# Tuning a nanobody against a HicA family toxin

The target is a bacterial HicA family toxin, part of a type II toxin-antitoxin system. Its binding site combines a leucine-rich helical surface with a loop near the end of the chain.

Target sequence: MPHQHLRTLSQLFAHPTSHNIHWRDVIHLFNTLGGTTEQTKHDHLKVKFTDREMTFPIPRGSGSTLQSDHEISAIRRFLKECGFAPSEPSA

Starting nanobody: QVQLQESGGGLVQPGGSLRLSCAASGTTSYLLVMGWYRQAPGKERELVASIRRGGGTKYAESVEGRFTISRDNVKNTLYLQMNSLKPEDTAMYYCRDPLTDSWGQGTQVTVSS

Structure prediction before any mutation:
Amino acid sequence: MPHQHLRTLSQLFAHPTSHNIHWRDVIHLFNTLGGTTEQTKHDHLKVKFTDREMTFPIPRGSGSTLQSDHEISAIRRFLKECGFAPSEPSA
Amino acid sequence: QVQLQESGGGLVQPGGSLRLSCAASGTTSYLLVMGWYRQAPGKERELVASIRRGGGTKYAESVEGRFTISRDNVKNTLYLQMNSLKPEDTAMYYCRDPLTDSWGQGTQVTVSS
């Protein structure tokens, strides 16, 4: 099996969408990529990379799983906007 | 797993230049960020520069304006162009993939008269 971060990335970009992705693992991924994370009051996660930031609503604590395709799509888009798109195979 | 191999180190006079390379092989689909680190004798390893797959860069203050990090995403190769080298740049330079916590073996840069 790949390292935990590779597993998390594989799950985030998988089709069909995975329902076994934990917010704790996404937070660790953001931190490893060089982002800073802060859980704000009212169950939000703020993530900052250099010149970009985003806030995600999450359940209290980081043990919950991602609950919707919308959450996964938002994370994918943010990663791509920050310059963290995985390589894509040639068609 | 990703394997990393640095090259391009050597002995250079102050004010000189060197270009370091790091070839990545293995599972390279997720090389989303890569970095150069250095460790001088008696000091802790420090980040020199990092670069995202999409091109965003970050530099240590001590090297900004003198060093340029770049990458070739087709060849999966990371580069560090080091100009205006100073004796305090003397260190072992390491290539790293943070996602897998993979390090190369390092390449020595020595700046001396």

Residues are numbered sequentially along each chain, not by an antibody scheme. Every structure here, and every gain, loss or tie, is computed rather than measured.

In the starting model, the nanobody's CDR1 loop sets Y30, L32 and V33 against a hydrophobic patch formed by target L6, L9, L33, F84 and P86. CDR2 residues R52, R53 and G54 hydrogen-bond to the target loop around C82 and G83, while CDR3 residues L99 and T100 rest on the helices. Each candidate mutates the running best, initially this design.

## 1. R53K/L99N

Could R53K/L99N weaken the interaction? Yes, predicted binding falls sharply. Binder R53 shares a backbone hydrogen bond with target G83, which lysine could in principle keep. Binder L99 lies against target H5, T32 and L33, where polar asparagine may fit poorly. The variant has no reliable pose, so neither mutation can be singled out.

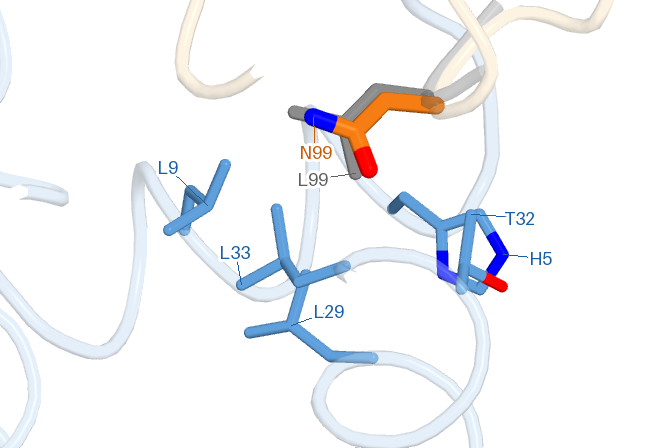
L99N overlaid on the earlier pose, with the old side chain gray, the new one orange, and target residues including H5, T32 and L33 blue. Throughout, dashed lines are the polar contacts of just the one model drawn; the text follows the consensus of the predictions, so the two can differ.

## 2. L32Y/R53Y

Is it true that L32Y/R53Y would impair recognition? It is, and the predicted loss is large. Binder L32 nestles among target L9, L33 and F84, where tyrosine may be too bulky. The binder also gives up R53, beside target S87, and no dependable pose emerges to separate the effects.

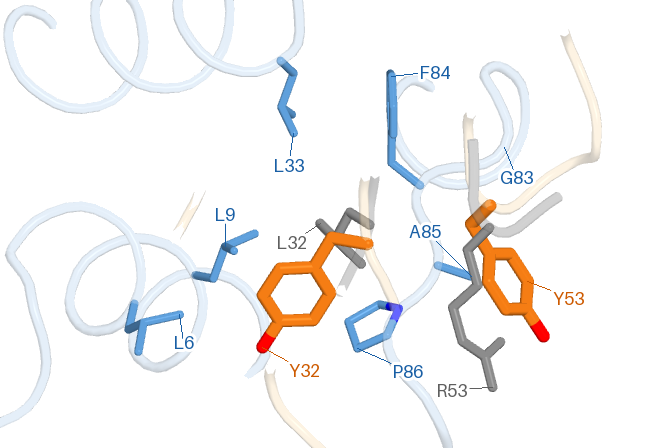
L32Y/R53Y overlaid on the earlier pose, near target L9, L33, G83 and F84.

## 3. V33L/L99N

Should V33L/L99N go into affinity maturation? No, it is predicted to undermine binding badly. Binder V33 and L99 both touch target L33. Enlarging one and making the other polar plausibly spoils that hydrophobic cluster, although the new contacts are uncertain.

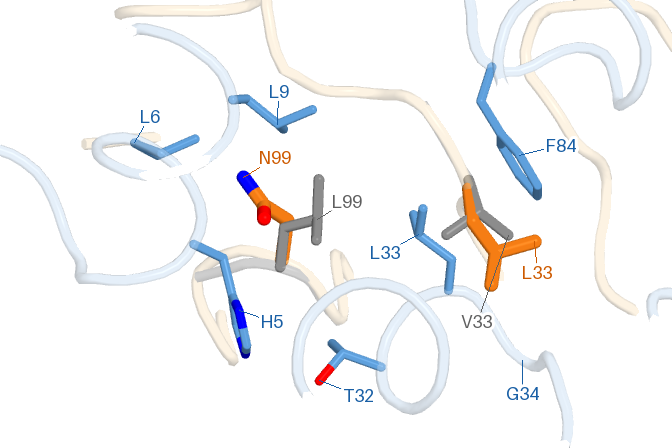
V33L/L99N overlaid on the earlier pose, near target H5, T32 and L33.

## 4. L32Y/G54R

Could L32Y/G54R loosen the complex? Yes, the computed result is far worse, with no trustworthy pose. Tyrosine may again crowd target L9 and F84. Binder G54 makes a backbone hydrogen bond with target G83, and arginine may not accommodate a backbone shape that glycine adopts easily.

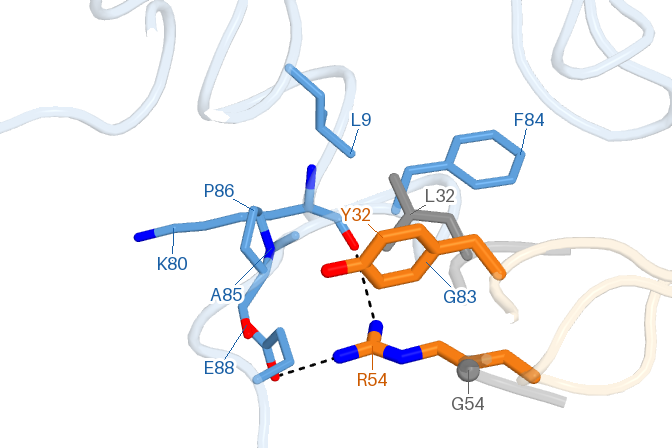
L32Y/G54R with target L9, G83, F84 and P86.

## 5. Y30H/R52G

Would Y30H/R52G impair recognition? Yes, severely, according to the prediction. Binder Y30 spans target L6, L9 and P86, whereas histidine reaches only L6. Glycine loses binder R52's hydrogen bonds to target T50 and the C82 backbone, and only grazes F84. Other contacts slip too, including the backbone bond between binder S29 and target S87.

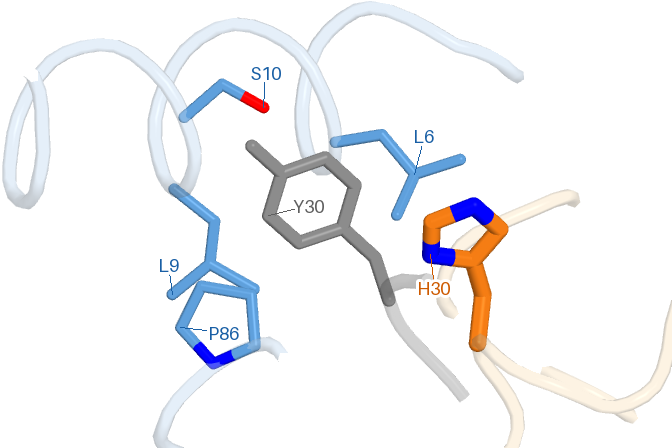
Y30H with target L6, L9, S10 and P86.

## 6. Y30A/T100N

Does Y30A/T100N belong in affinity maturation? No, modelled binding suffers heavily. Binder Y30 and T100 both lean on target L6. Alanine removes a broad ring and asparagine lacks threonine's methyl group, so that leucine probably loses cover, but the variant cannot be placed reliably.

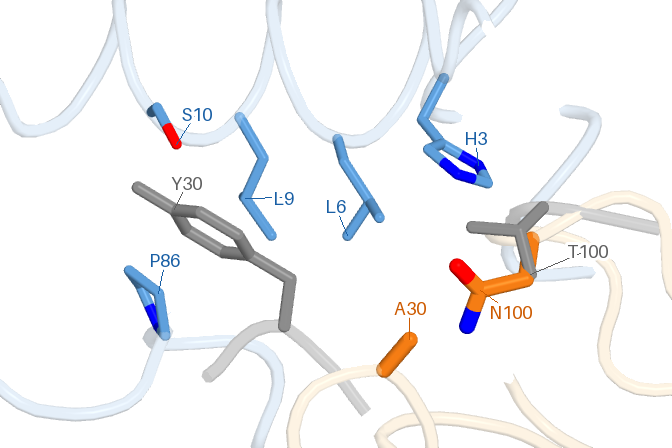
Y30A/T100N with target H3, L6, L9 and P86.

## 7. Y30H/R52A

Might Y30H/R52A weaken the interaction? Yes, a large drop is predicted. Alanine keeps contact with target F84 but cannot make arginine's side-chain hydrogen bonds, and histidine again reaches only target L6. Binder Q1, S29 and L32 also lose contacts with target H3, S87 and L33, respectively, suggesting a broader loosening.

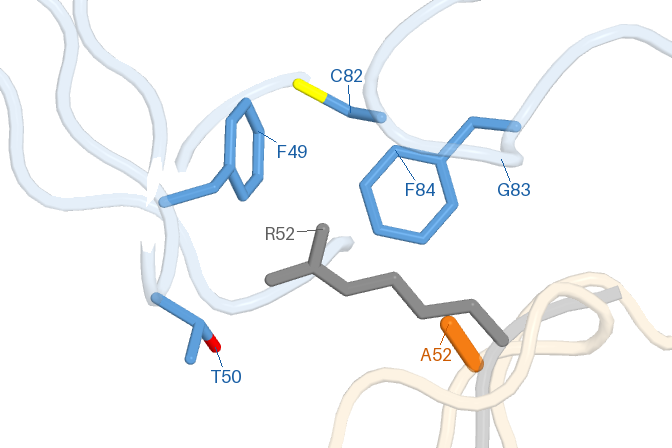
R52A with target T50, C82 and F84.

## 8. R52K/G54S

Is it fair to say R52K/G54S would impair recognition? Yes, the prediction is far worse and leaves the pose unsettled. Lysine keeps the positive charge but lacks the branched tip with which arginine can bridge target T50 and C82. Serine may also constrain the binder's backbone beside target G83.

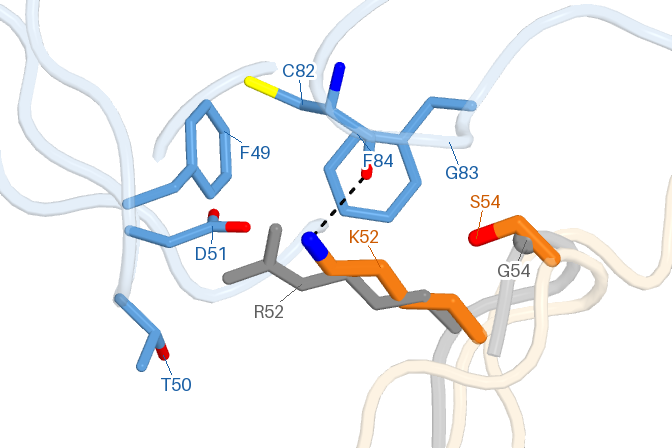
R52K/G54S with target T50, C82, G83 and F84.

## 9. L32Y/L99F

Should L32Y/L99F be taken forward? No, it is expected to damage binding greatly. Both binder leucines touch target L33, and both become rigid aromatic residues. No credible pose results, so crowding is only an inference. The starting design remains the running best.

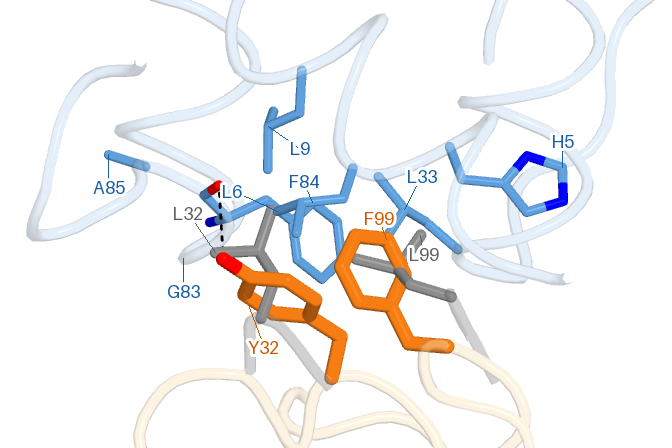
L32Y/L99F with target H5, L9, L33 and F84.

## 10. L32I/L99V

Could L32I/L99V weaken the interaction? Unlikely; it is predicted to strengthen it, and becomes the running best. Binder I32 keeps target L9, L33 and F84 and adds P86. Binder V99 retains target H5 but trades T32 and L33 for L6 and L9.

Nearby, binder Y30 gains target S10, and binder V33 shifts from target L33 to F84. Both new side chains stay hydrophobic but branch closer to the backbone, which may suit this surface's shape. They carry forward together, their individual contributions unknown.

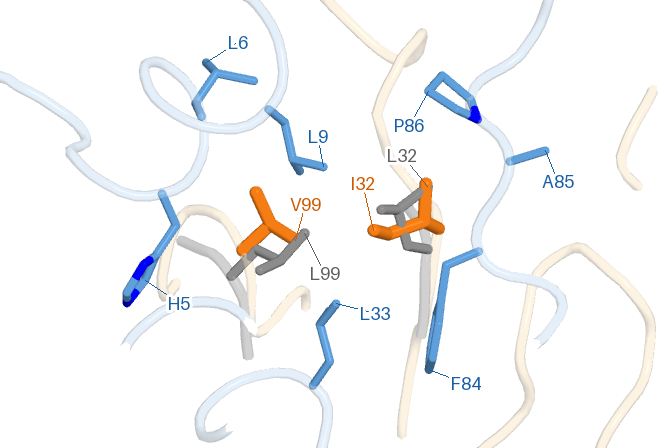
L32I/L99V with target H5, L6, L9, L33, F84 and P86.

## 11. Y30V/I32N

Would Y30V/I32N harm recognition? Yes, it is predicted to fall far below the new running best. Binder Y30 and I32 both cover target L9 and P86. Valine shortens the reach, while asparagine brings an amide to a patch with few hydrogen-bond partners. Either could matter, but the new pose is unreliable.

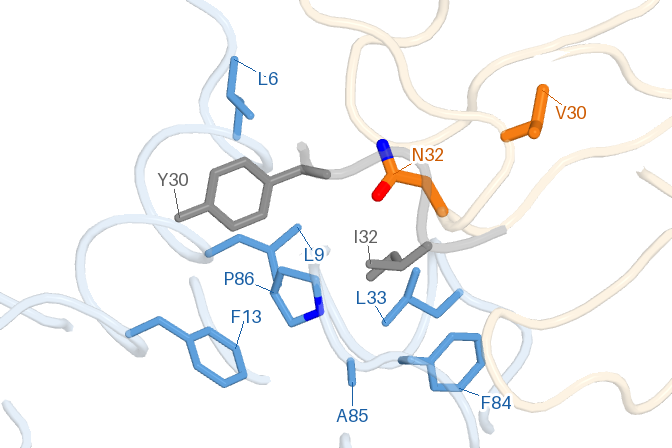
Y30V/I32N overlaid on the earlier pose, near target L6, L9, F84 and P86.

## 12. Y30L/I32Y

Is Y30L/I32Y worth including in affinity maturation? No, computed binding deteriorates steeply, without a convincing pose. The pair effectively moves the binder's tyrosine from position 30, over target L6 and S10, to position 32, beside target L33 and F84. Similar overall composition seems to be no substitute for placement.

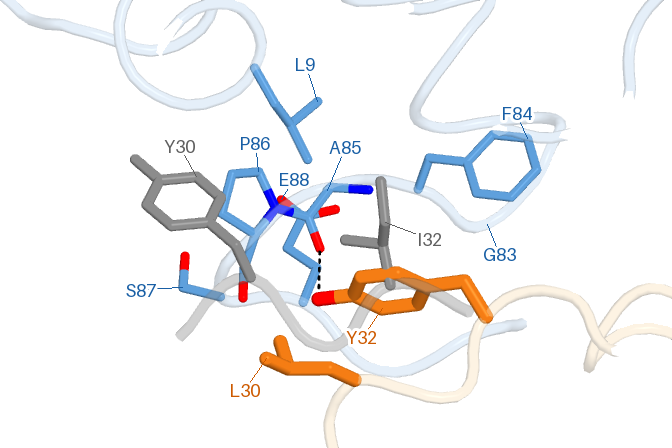
Y30L/I32Y with target L9, F84 and P86.

## 13. R52H/V99P

Could R52H/V99P loosen the nanobody's hold? Yes, the modelled loss is large and the pose uncertain. Histidine is probably too short to reproduce binder R52's bonds to target T50 and C82. Proline restricts the backbone and may distort CDR3 where binder V99 meets target H5, L6 and L9.

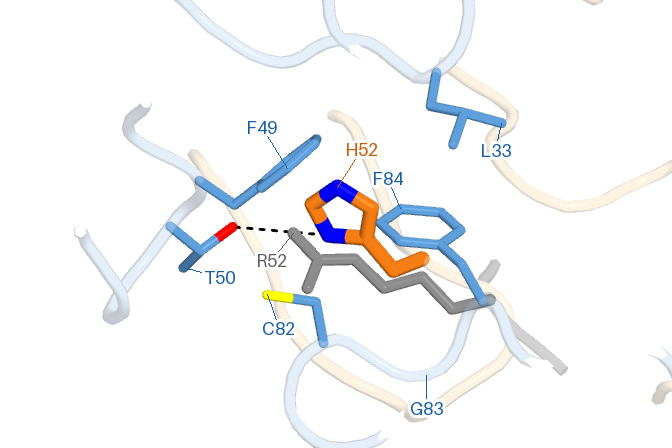
R52H with target T50, C82 and F84.

## 14. Y30K/P98F

Is it true that Y30K/P98F would impair recognition? Yes, markedly so in the prediction. Lysine puts a charge where the binder's ring covers target L6 and L9. Binder P98 only brushes target H5 and T32, but may help shape CDR3. Without a dependable pose, both explanations stay tentative.

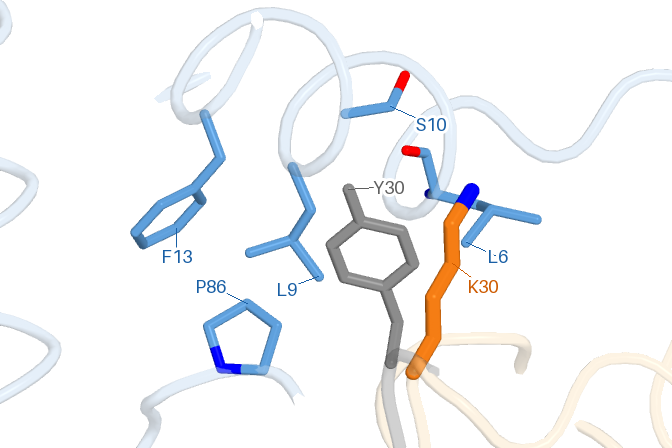
Y30K overlaid on the earlier pose, near target L6, L9, S10 and P86.

## 15. I32V/V99I

Should I32V/V99I go into affinity maturation? Yes, it is predicted to boost binding, and both mutations enter the running best. Binder position 32 shrinks by one carbon, releasing target L33 but keeping L9, F84 and P86. Binder position 99 grows by one, picking up target L33 alongside H5, L6 and L9. Covering that leucine from CDR3 may give a better fit, though neither mutation is tested alone.

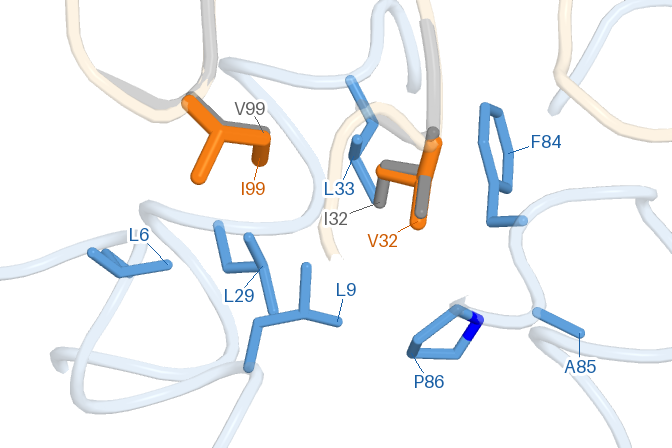
I32V/V99I with target L6, L9, L33, F84 and P86.

## 16. Y30H/R52A

Could Y30H/R52A weaken the interaction in this background? Unlikely; predicted binding stays similar, and the running best is unchanged. Histidine keeps only target L6, dropping L9, S10 and P86. Binder R52 by now forms a salt bridge with target D51 as well as its C82 bond; alanine gives these up and rests against target G83 and F84.

Binder I99 loses target L9 and L33, but binder V33 regains L33, and binder K58 hydrogen-bonds to the backbone of target G34. Those gains may compensate. The same pair fares far worse in candidate 7, so its predicted cost depends on what occupies binder positions 32 and 99.

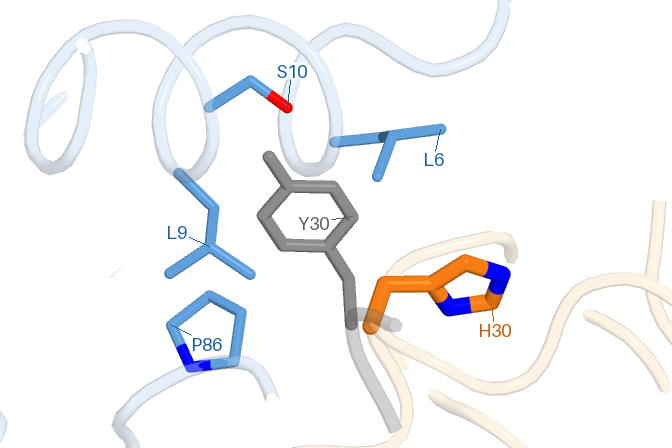
Y30H with target L6, L9, S10 and P86.

## 17. Y30V/V32F

Would Y30V/V32F impair recognition? Yes, the computed decline is severe, with no clear pose. Valine probably cannot span target L6, L9, S10 and P86 as binder Y30 does. Phenylalanine may overfill binder V32's space beside target L9 and F84, even without tyrosine's hydroxyl.

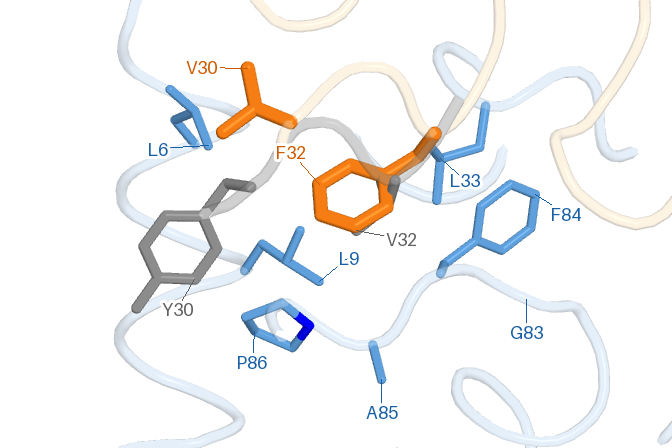
Y30V/V32F with target L6, L9, F84 and P86.

## 18. Y30H/T100L

Does Y30H/T100L merit a place in affinity maturation? No, predicted binding is much weaker. Binder Y30 and T100 both touch target L6, and their replacements cannot be placed with confidence. Candidate 16 tolerates Y30H, which casts suspicion on the larger leucine, although histidine there is accompanied by R52A.

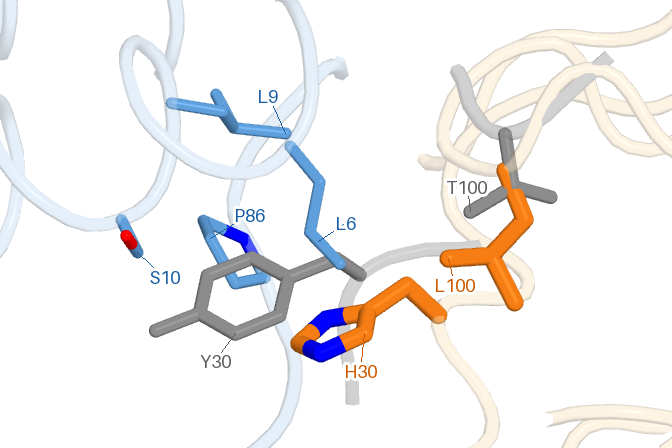
Y30H/T100L overlaid on the earlier pose, near target L6, L9, S10 and P86.

## 19. Y30I/V32H

Could Y30I/V32H weaken the interaction? Yes, a large loss is expected. Isoleucine removes the binder's flat ring from target L6 and L9, and histidine brings bulk and polarity to valine's seat beside target F84 and P86. The pose is too uncertain to say which matters more.

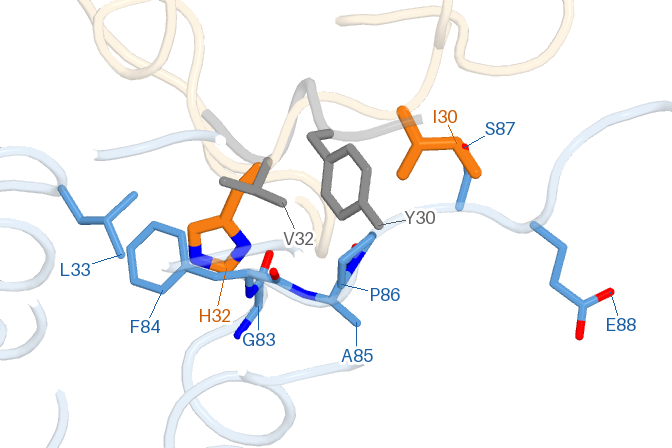
Y30I/V32H overlaid on the earlier pose, near target L33, F84 and P86.

## What this target wants from a binder

The overall best is candidate 15, which differs from the start by L32V/L99I. It is predicted to bind far better than the starting design, with a confidently modelled interface.

Final nanobody: QVQLQESGGGLVQPGGSLRLSCAASGTTSYLVVMGWYRQAPGKERELVASIRRGGGTKYAESVEGRFTISRDNVKNTLYLQMNSLKPEDTAMYYCRDPITDSWGQGTQVTVSS

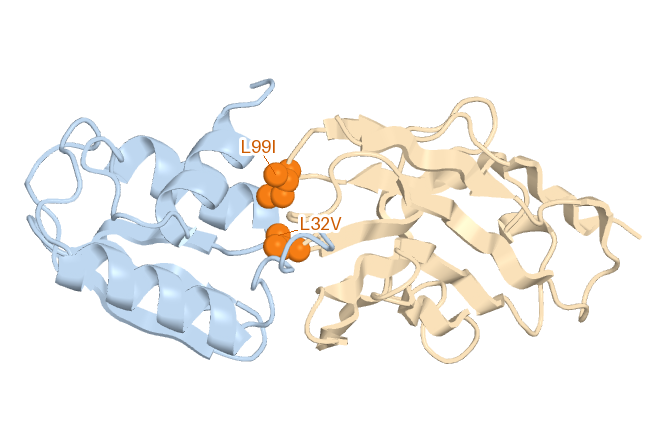
The whole final complex, with the target pale blue, the binder pale orange and the L32V/L99I side chains as orange spheres.

The predictions favor compact, branched hydrophobic side chains at binder positions 32 and 99. Valine at 32 meets target L9, F84 and P86, while isoleucine at 99 meets target H5, L6, L9 and L33. Beside them, tyrosine at binder position 30 gives broad coverage, V33 touches target F84, and T100 touches target L6.

Along the target loop, the favored design keeps backbone hydrogen bonds from binder S29 to target S87, and from binder R53 and G54 to target G83. Binder R52 adds a salt bridge to target D51, though histidine at 30 with alanine at 52 is tolerated once V32 and I99 are present.

The predictions disfavor aromatic or polar residues at binder positions 32 and 99, proline at 99, nonaromatic residues at 30, and the tested replacements for G54 and T100. All of these come from paired mutations, so they are cautions rather than isolated effects. What the predictions reward is a small reshaping of the hydrophobic contacts that leaves the backbone pairing intact.